Antibody Fv variants against a DUF2188 family protein

The target is a DUF2188 family protein from Rhodanobacteraceae: MALVIYDIPFSPDLAGLWHVQMNGVPMENFETRVGAIAYAVQQSKLLGVHNGLQVLVSVEGADGIWREFESNAKRPVSGLQ

The starting Fv, numbered sequentially along each chain (prefixed H: and L:, with target residues unprefixed), is: VH: QVQLQESGPGLVKPSETLSLTCTVSGFSVSGYDWHWVRQAPGKGLEWLGVIRQSGRTFYNTPFTSRLTISVDTSKNQFSLKLSSVTAADTAVYYCARGFFRYLDHWGQGTLVTVSS VL: EIVLTQSPDFQSVTPKEKVTITCRASQSILHGLHWYQQKPDQSPKLLIKHFSELASGIPSRFSGSGSGTDFTLTINSLEAEDAATYYCQQSRGRLFTFGQGTKLEIK

Predicted complex (target, then binder):
Amino acid sequence: MALVIYDIPFSPDLAGLWHVQMNGVPMENFETRVGAIAYAVQQSKLLGVHNGLQVLVSVEGADGIWREFESNAKRPVSGLQ
Amino acid sequence: QVQLQESGPGLVKPSETLSLTCTVSGFSVSGYDWHWVRQAPGKGLEWLGVIRQSGRTFYNTPFTSRLTISVDTSKNQFSLKLSSVTAADTAVYYCARGFFRYLDHWGQGTLVTVSS
Amino acid sequence: EIVLTQSPDFQSVTPKEKVTITCRASQSILHGLHWYQQKPDQSPKLLIKHFSELASGIPSRFSGSGSGTDFTLTINSLEAEDAATYYCQQSRGRLFTFGQGTKLEIK
Repeated sequence: MALVIYDIPFSPDLAGLWHVQMNGVPMENFETRVGAIAYAVQQSKLLGVHNGLQVLVSVEGADGIWREFESNAKRPVSGLQ
Repeated sequence: QVQLQESGPGLVKPSETLSLTCTVSGFSVSGYDWHWVRQAPGKGLEWLGVIRQSGRTFYNTPFTSRLTISVDTSKNQFSLKLSSVTAADTAVYYCARGFFRYLDHWGQGTLVTVSS
Repeated sequence: EIVLTQSPDFQSVTPKEKVTITCRASQSILHGLHWYQQKPDQSPKLLIKHFSELASGIPSRFSGSGSGTDFTLTINSLEAEDAATYYCQQSRGRLFTFGQGTKLEIK
């Protein structure tokens, strides 16, 4: 099953936009971090098992550490302490 | 097309500050992450730090007290200052553009020698 | 600090051979591993991003795999132009780190 990872940064750019990437490819920009995460979660549900894809949402924390989540999970799949 | 060019003195005396500038062409410097990486002669790559598009900086642990990375949006440049240099800081210094997690464009590198 | 250890440090290889380079992380980096190629007297070039995604313009003989702590770069049919030093880089933590490098020479 092919793997797709959405990356959401902790901070917006200087214009106040959160940039979402999918496997390093720029996708959509958002005015809130919650909106960016919600977009990635929605995309993971749309692209899930029916398209032969495993979809993870990767979120940068305030500490600068990236954590991965499955589409329906509210916590990291695995992680650094 | 994105192009990065390092500039600065090739020779720096011990205990002084190494100062380099990276001039960015093809994109606004304010829209991306900007990294410095160095490579001592005959050695591997060493990541020094980043200024994120948000303005946040992260510095590799050995350099936290000596390194400053900053952006000058009016000149479309970002810079490195490394204070209190020794011969161990002799290296080729690269600037690089980042997309959050990887470095997709690199400058040509500039050799900086620390010597009396 | 997340330490990346590559293997081997050096390999002399014949064209058309399959070459495998490994990168092992001191702790899980999930899928946050990237590969760079540095040819002699040149700047590094992004080769593979997100452990397995080829960068633009990279030939399909290159591939990447792995997750967690163990990652592999494969060159399926080595060409003379692939003589270079290869570096892995992790992006899991706030600080990036590079592996020590693997030098490939053609013989």

Nothing here is measured; all structures and binding effects are computational predictions.

Round 1 combines H:S54I and H:R101E. H:S54 only grazes S11, P12 and L14, whereas H:R101 forms a salt bridge with D7, hydrogen-bonds to S58 and lies against W66. The variant is expected to be a much weaker binder than the start. It has no reliable docked position. Repulsion between glutamate and D7 is plausible, though the two substitutions cannot be separated.

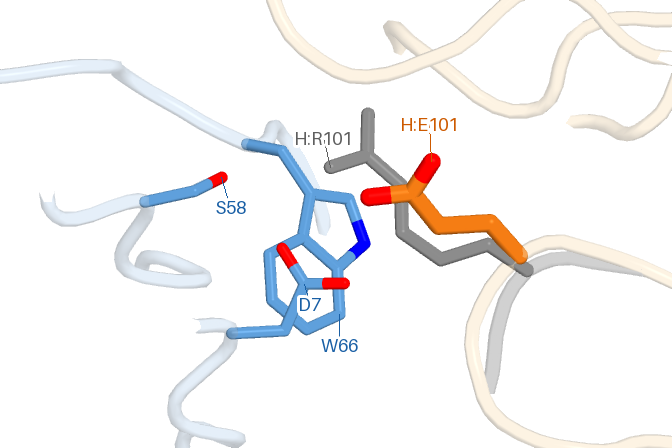
H:R101E is overlaid on the earlier pose, with the old side chain gray, the new one orange and target residues D7, S58 and W66 blue. Dashes in these pictures mark polar contacts in a single prediction; only those that persist from model to model count as bonds in the text.

Round 2 makes H:R101V alone, replacing the same arginine at D7, S58 and W66. A much weaker binder is again expected. No convincing complex emerges, suggesting that losing arginine's reach and charge is costly even without added repulsion.

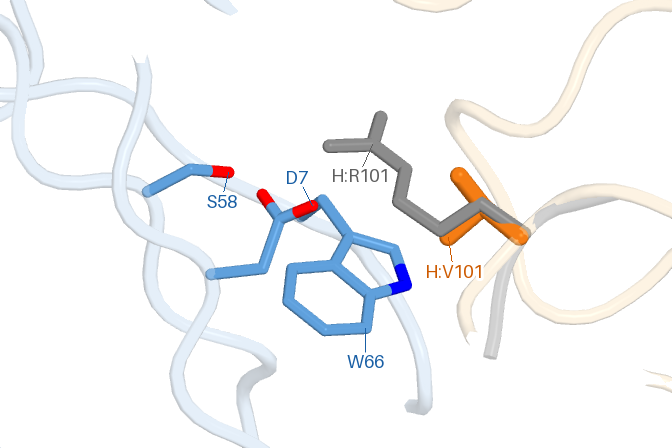
H:R101V is overlaid on the earlier pose beside D7, S58 and W66.

Round 3 tests L:R92H, where arginine hydrogen-bonds to the W66 backbone through both main chain and side chain, and touches G79. This is expected to be a weaker binder. Histidine holds no steady contact, so the loop probably loses part of its grip on that strand.

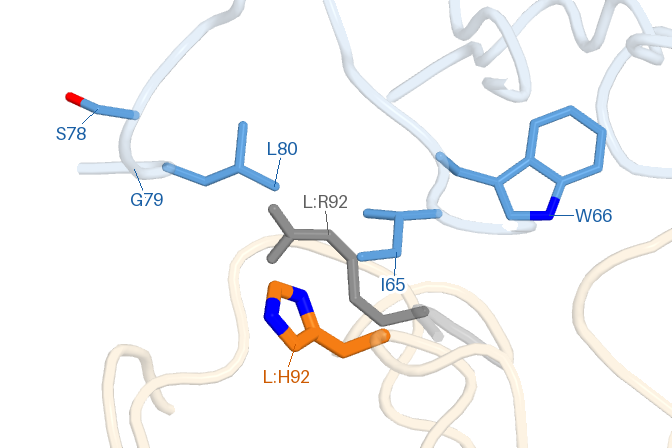
L:R92H is shown with I65, W66 and G79.

Round 4 introduces H:F100N, replacing a ring that rests against D7, P9, H19, Q21 and W66. The variant is expected to be a stronger binder and becomes the baseline. Asparagine keeps only the W66 contact, while L:H31 gains a backbone hydrogen bond to E68. A small, neutral polar group may suit the surroundings of the charged D7 better than a hydrophobic ring.

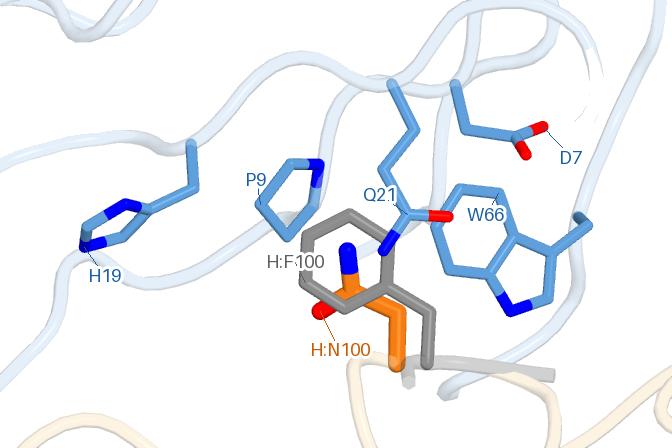
H:F100N is shown among D7, P9, H19, Q21 and W66.

Round 5 pairs H:F99I with L:L30G. The phenylalanine sits against Q21 and P26, and the leucine against E68. Together they give what is expected to be a stronger binder, and both enter the baseline. Isoleucine merely brushes Q21 and G24, and glycine has no lasting contact. However, H:N100 and H:R101 now pack against D7, and H:R101 forms a salt bridge with E68. Less bulk may let this central loop settle better, but neither substitution can be credited alone.

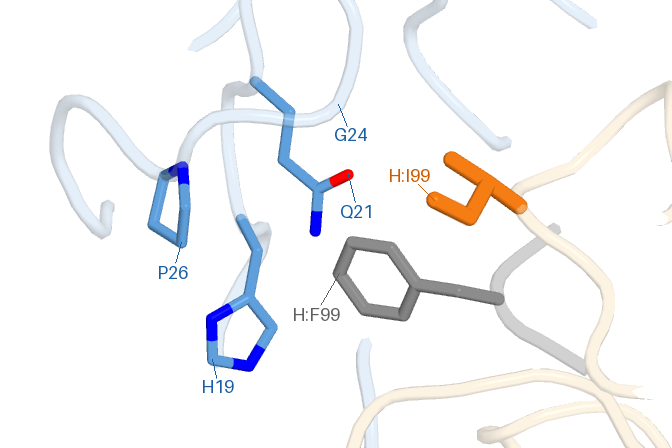
H:F99I is shown near Q21, G24 and P26.

Round 6 tries L:R94H at an arginine that hydrogen-bonds to the A62 backbone and leans on G64. The expectation is a weaker binder. Histidine only skims D63 and G64, and H:R101 loses its D7 packing. A shorter, mostly neutral side chain probably suits this acidic turn less well.

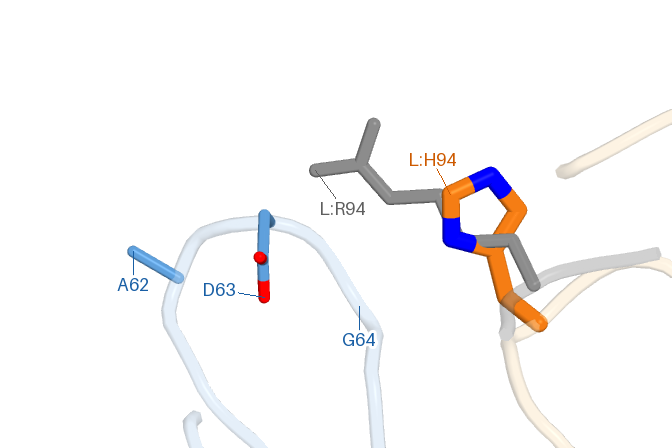
L:R94H is shown beside A62, D63 and G64.

Round 7 makes L:G93P, where glycine lightly touches G64 and I65. The result is expected to be a much weaker binder. It cannot be placed confidently on the target, perhaps because proline's rigid backbone distorts the loop carrying L:R92 and L:R94.

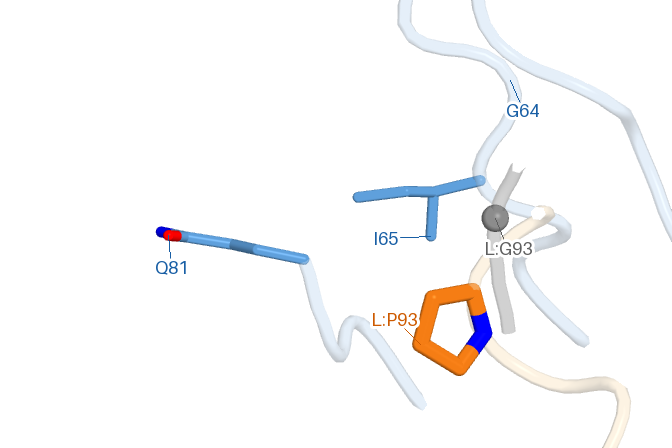
L:G93P is shown with G64, I65 and Q81.

Round 8 combines H:N100D and L:R94K. The asparagine contacts D7 and W66, and the arginine A62 and G64. A much weaker binder is expected from this pair. The pose shifts: aspartate hydrogen-bonds to Q21 and stays against W66, lysine pairs backbones with G64, and the H:R101 salt bridge moves from E68 to D7. Negative charge near D7 may be unfavorable, although the lysine could also contribute.

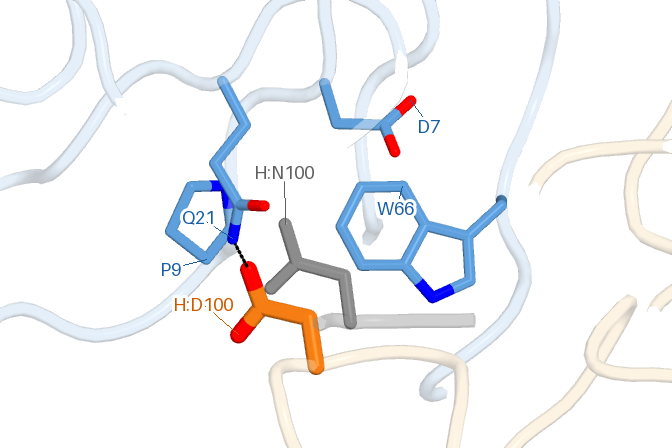
H:N100D is shown among D7, P9, Q21 and W66.

Round 9 tests H:Q53G. Glutamine rests on D13 and shares a backbone hydrogen bond with L14. Without it, the Fv is expected to be a much weaker binder. Glycine scarcely reaches either residue, and H:R101 loses its E68 salt bridge. Lost packing and added flexibility likely loosen the hold on this target loop.

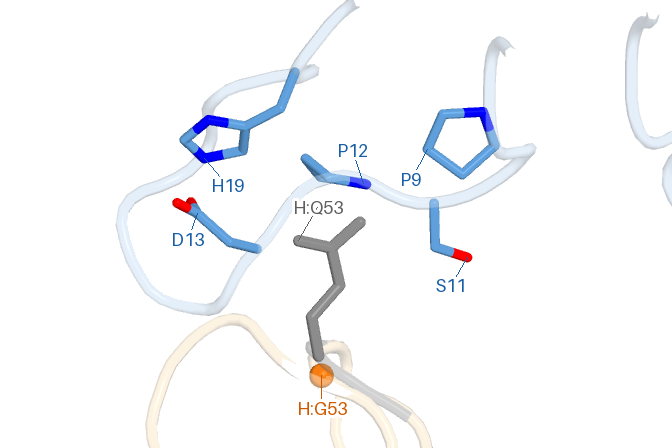
H:Q53G is shown near S11, P12 and D13.

Round 10 joins H:R52Y with H:I99Y. The arginine forms a salt bridge with E60, while the isoleucine brushes Q21 and G24. This combination is expected to be a weaker binder. In a shifted pose, H:Y52 hardly meets E60, and H:Y99 lies against Q21 and P26. The lost charge pair, the restored aromatic bulk or both could be responsible.

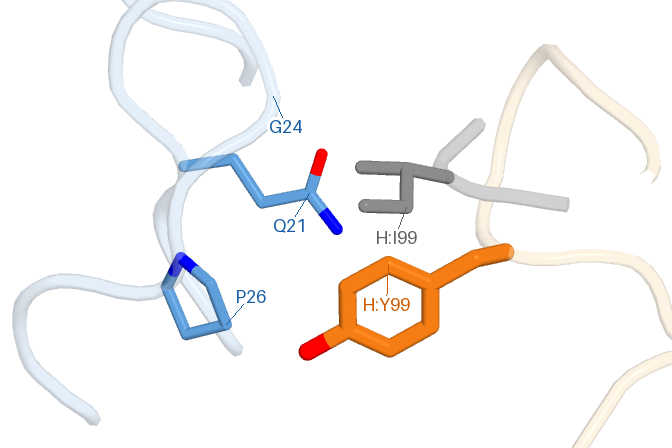
H:I99Y is shown with Q21, G24 and P26.

Round 11 makes H:R101Y. In the baseline, this arginine packs against D7 and W66, hydrogen-bonds to S58 and pairs with the charge of E68. The variant is expected to be a much weaker binder. Tyrosine preserves the packing and the S58 bond but not the salt bridge, which points to positive charge as the missing property.

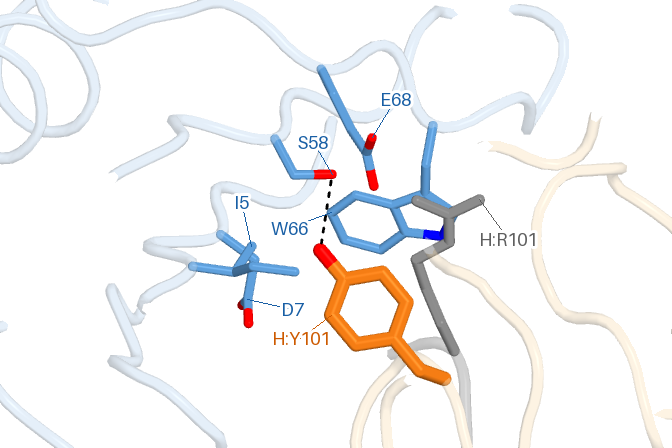
H:R101Y is shown among D7, S58, W66 and E68.

Round 12 introduces L:H50Q, where histidine touches I5 and hydrogen-bonds to D7. A weaker binder is expected. Glutamine keeps both interactions, so the local contacts do not explain the result, though H:R101 loses packing against D7 and L:R94 against G64.

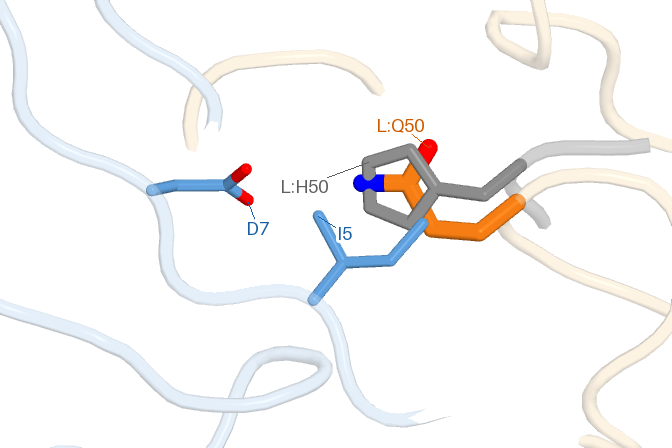
L:H50Q is shown beside I5 and D7.

Round 13 pairs H:Y32Q with H:R101L. The tyrosine grazes Q21, and the arginine engages D7, S58, W66 and E68. The pair is expected to make a much weaker binder. Glutamine finds no stable partner, and leucine retains only the packing against D7 and W66. Losing the polar interactions with S58 and E68 is a likely cause, though H:Y32Q may add to the cost.

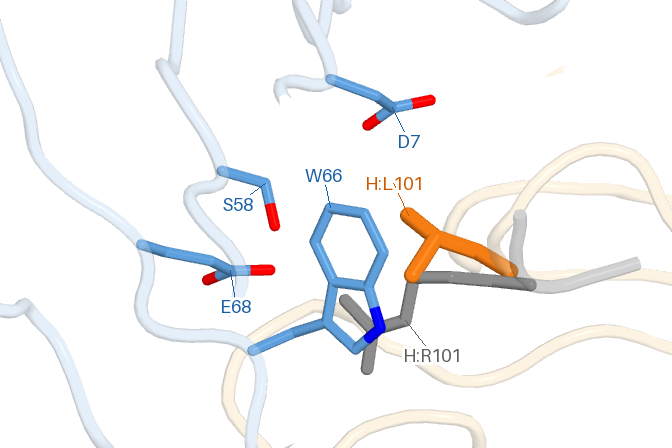
H:R101L is shown with D7, S58, W66 and E68.

Round 14 tries L:S91T at a serine in faint contact with W66. The expectation is a much weaker binder. Threonine touches W66 just as faintly, while H:N100 gains a hydrogen bond to Q21 and H:Q53 loses its backbone bond with L14. The direct contact offers no explanation; the extra methyl might crowd neighboring binder loops.

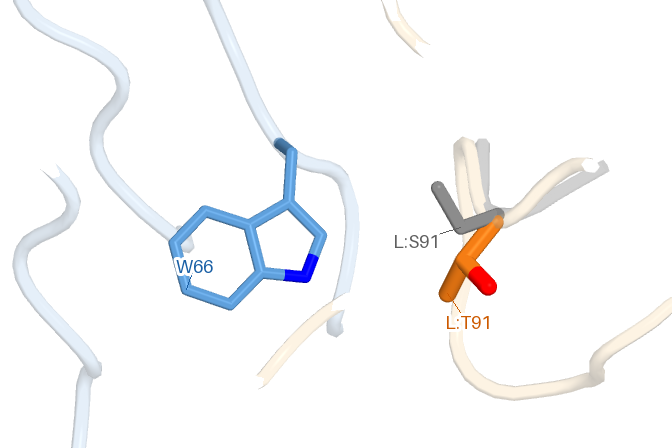
L:S91T is shown beside W66.

Round 15 tests H:R101S, replacing the arginine that spans D7, S58, W66 and E68. This Fv is expected to be a much weaker binder. No dependable pose is found, consistent with serine supplying neither the length nor the charge.

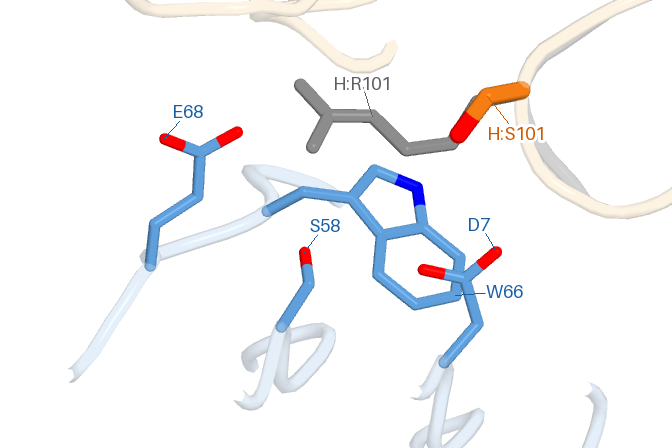
H:R101S is shown near D7, S58, W66 and E68.

Round 16 makes L:R92T, where arginine now lies along I65 and pairs backbones with W66. Threonine is expected to give a weaker binder. The backbone bond survives, but the I65 packing disappears, as does the salt bridge from H:R101 to E68. The long side chain seems to help seat the loop on the strand.

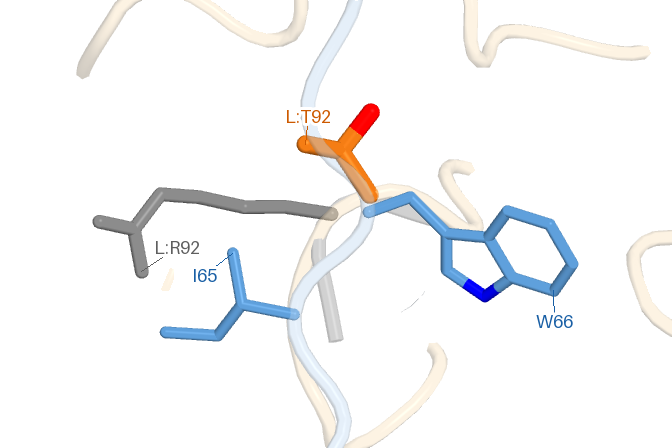
L:R92T is shown with I65 and W66.

Round 17 introduces L:G93S at the glycine that skims G64 and I65. The variant is expected to be a much stronger binder and becomes the baseline. Serine only brushes G64, I65 and W66, but the pose shifts. H:Q53 leaves D13 and L14 to hydrogen-bond with Q21, H:S54 settles against D13, and H:R56 against S11. Serine's own contacts hardly explain the gain; it may steady the loop without the constraints of proline.

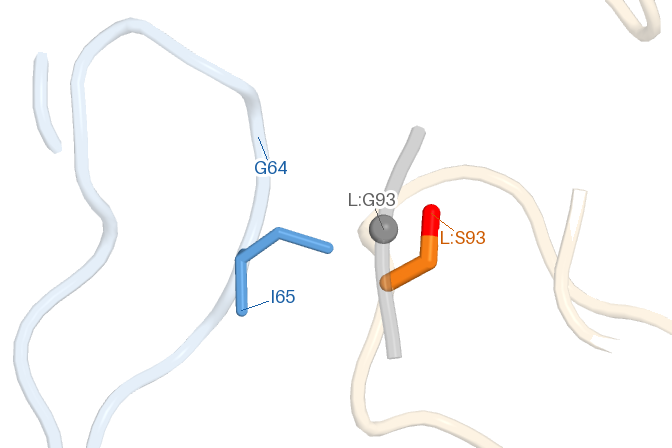
L:G93S is shown beside G64 and I65.

The best design overall carries H:F99I, H:F100N, L:L30G and L:G93S, has a confidently modelled interface and is expected to be a much stronger binder than the start: VH: QVQLQESGPGLVKPSETLSLTCTVSGFSVSGYDWHWVRQAPGKGLEWLGVIRQSGRTFYNTPFTSRLTISVDTSKNQFSLKLSSVTAADTAVYYCARGINRYLDHWGQGTLVTVSS VL: EIVLTQSPDFQSVTPKEKVTITCRASQSIGHGLHWYQQKPDQSPKLLIKHFSELASGIPSRFSGSGSGTDFTLTINSLEAEDAATYYCQQSRSRLFTFGQGTKLEIK

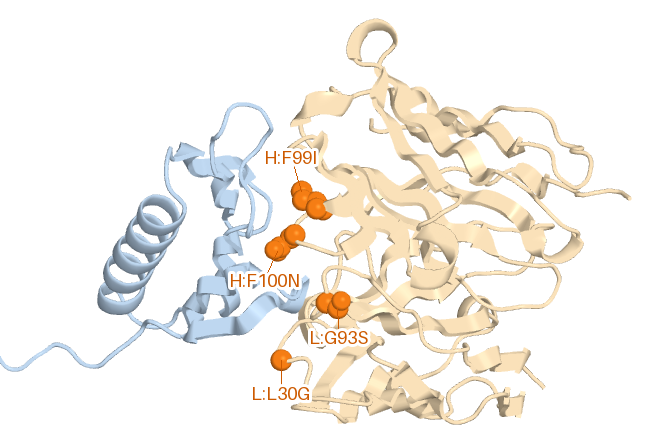
The final complex is shown with the target pale blue, the binder pale orange and side chains that differ from the start as orange spheres.

Against this target, the predictions favor arginines facing the acidic residues of its strands. The clearest case is H:R101, which meets D7, S58 and W66 in the final model; every variant replacing it is expected to be a much weaker binder. H:R52 and L:R94 both end up paired with E60, although H:R52 is never tested alone. Along G64 to W66, the favored light-chain loop makes backbone hydrogen bonds through L:R92 and L:R94, with small serines at L:91 and L:93. Glutamine at H:53 and histidine at L:50 are also worth keeping.

Next to the central arginine, the predictions prefer a small, neutral polar residue at H:100. Less bulk at H:99 and L:30 and avoiding an acid at H:100 look helpful too, on the evidence of paired substitutions only. They disfavor proline at L:93, threonine at L:91, glycine at H:53 and any trade of these four arginines for uncharged side chains, even when much of the packing survives.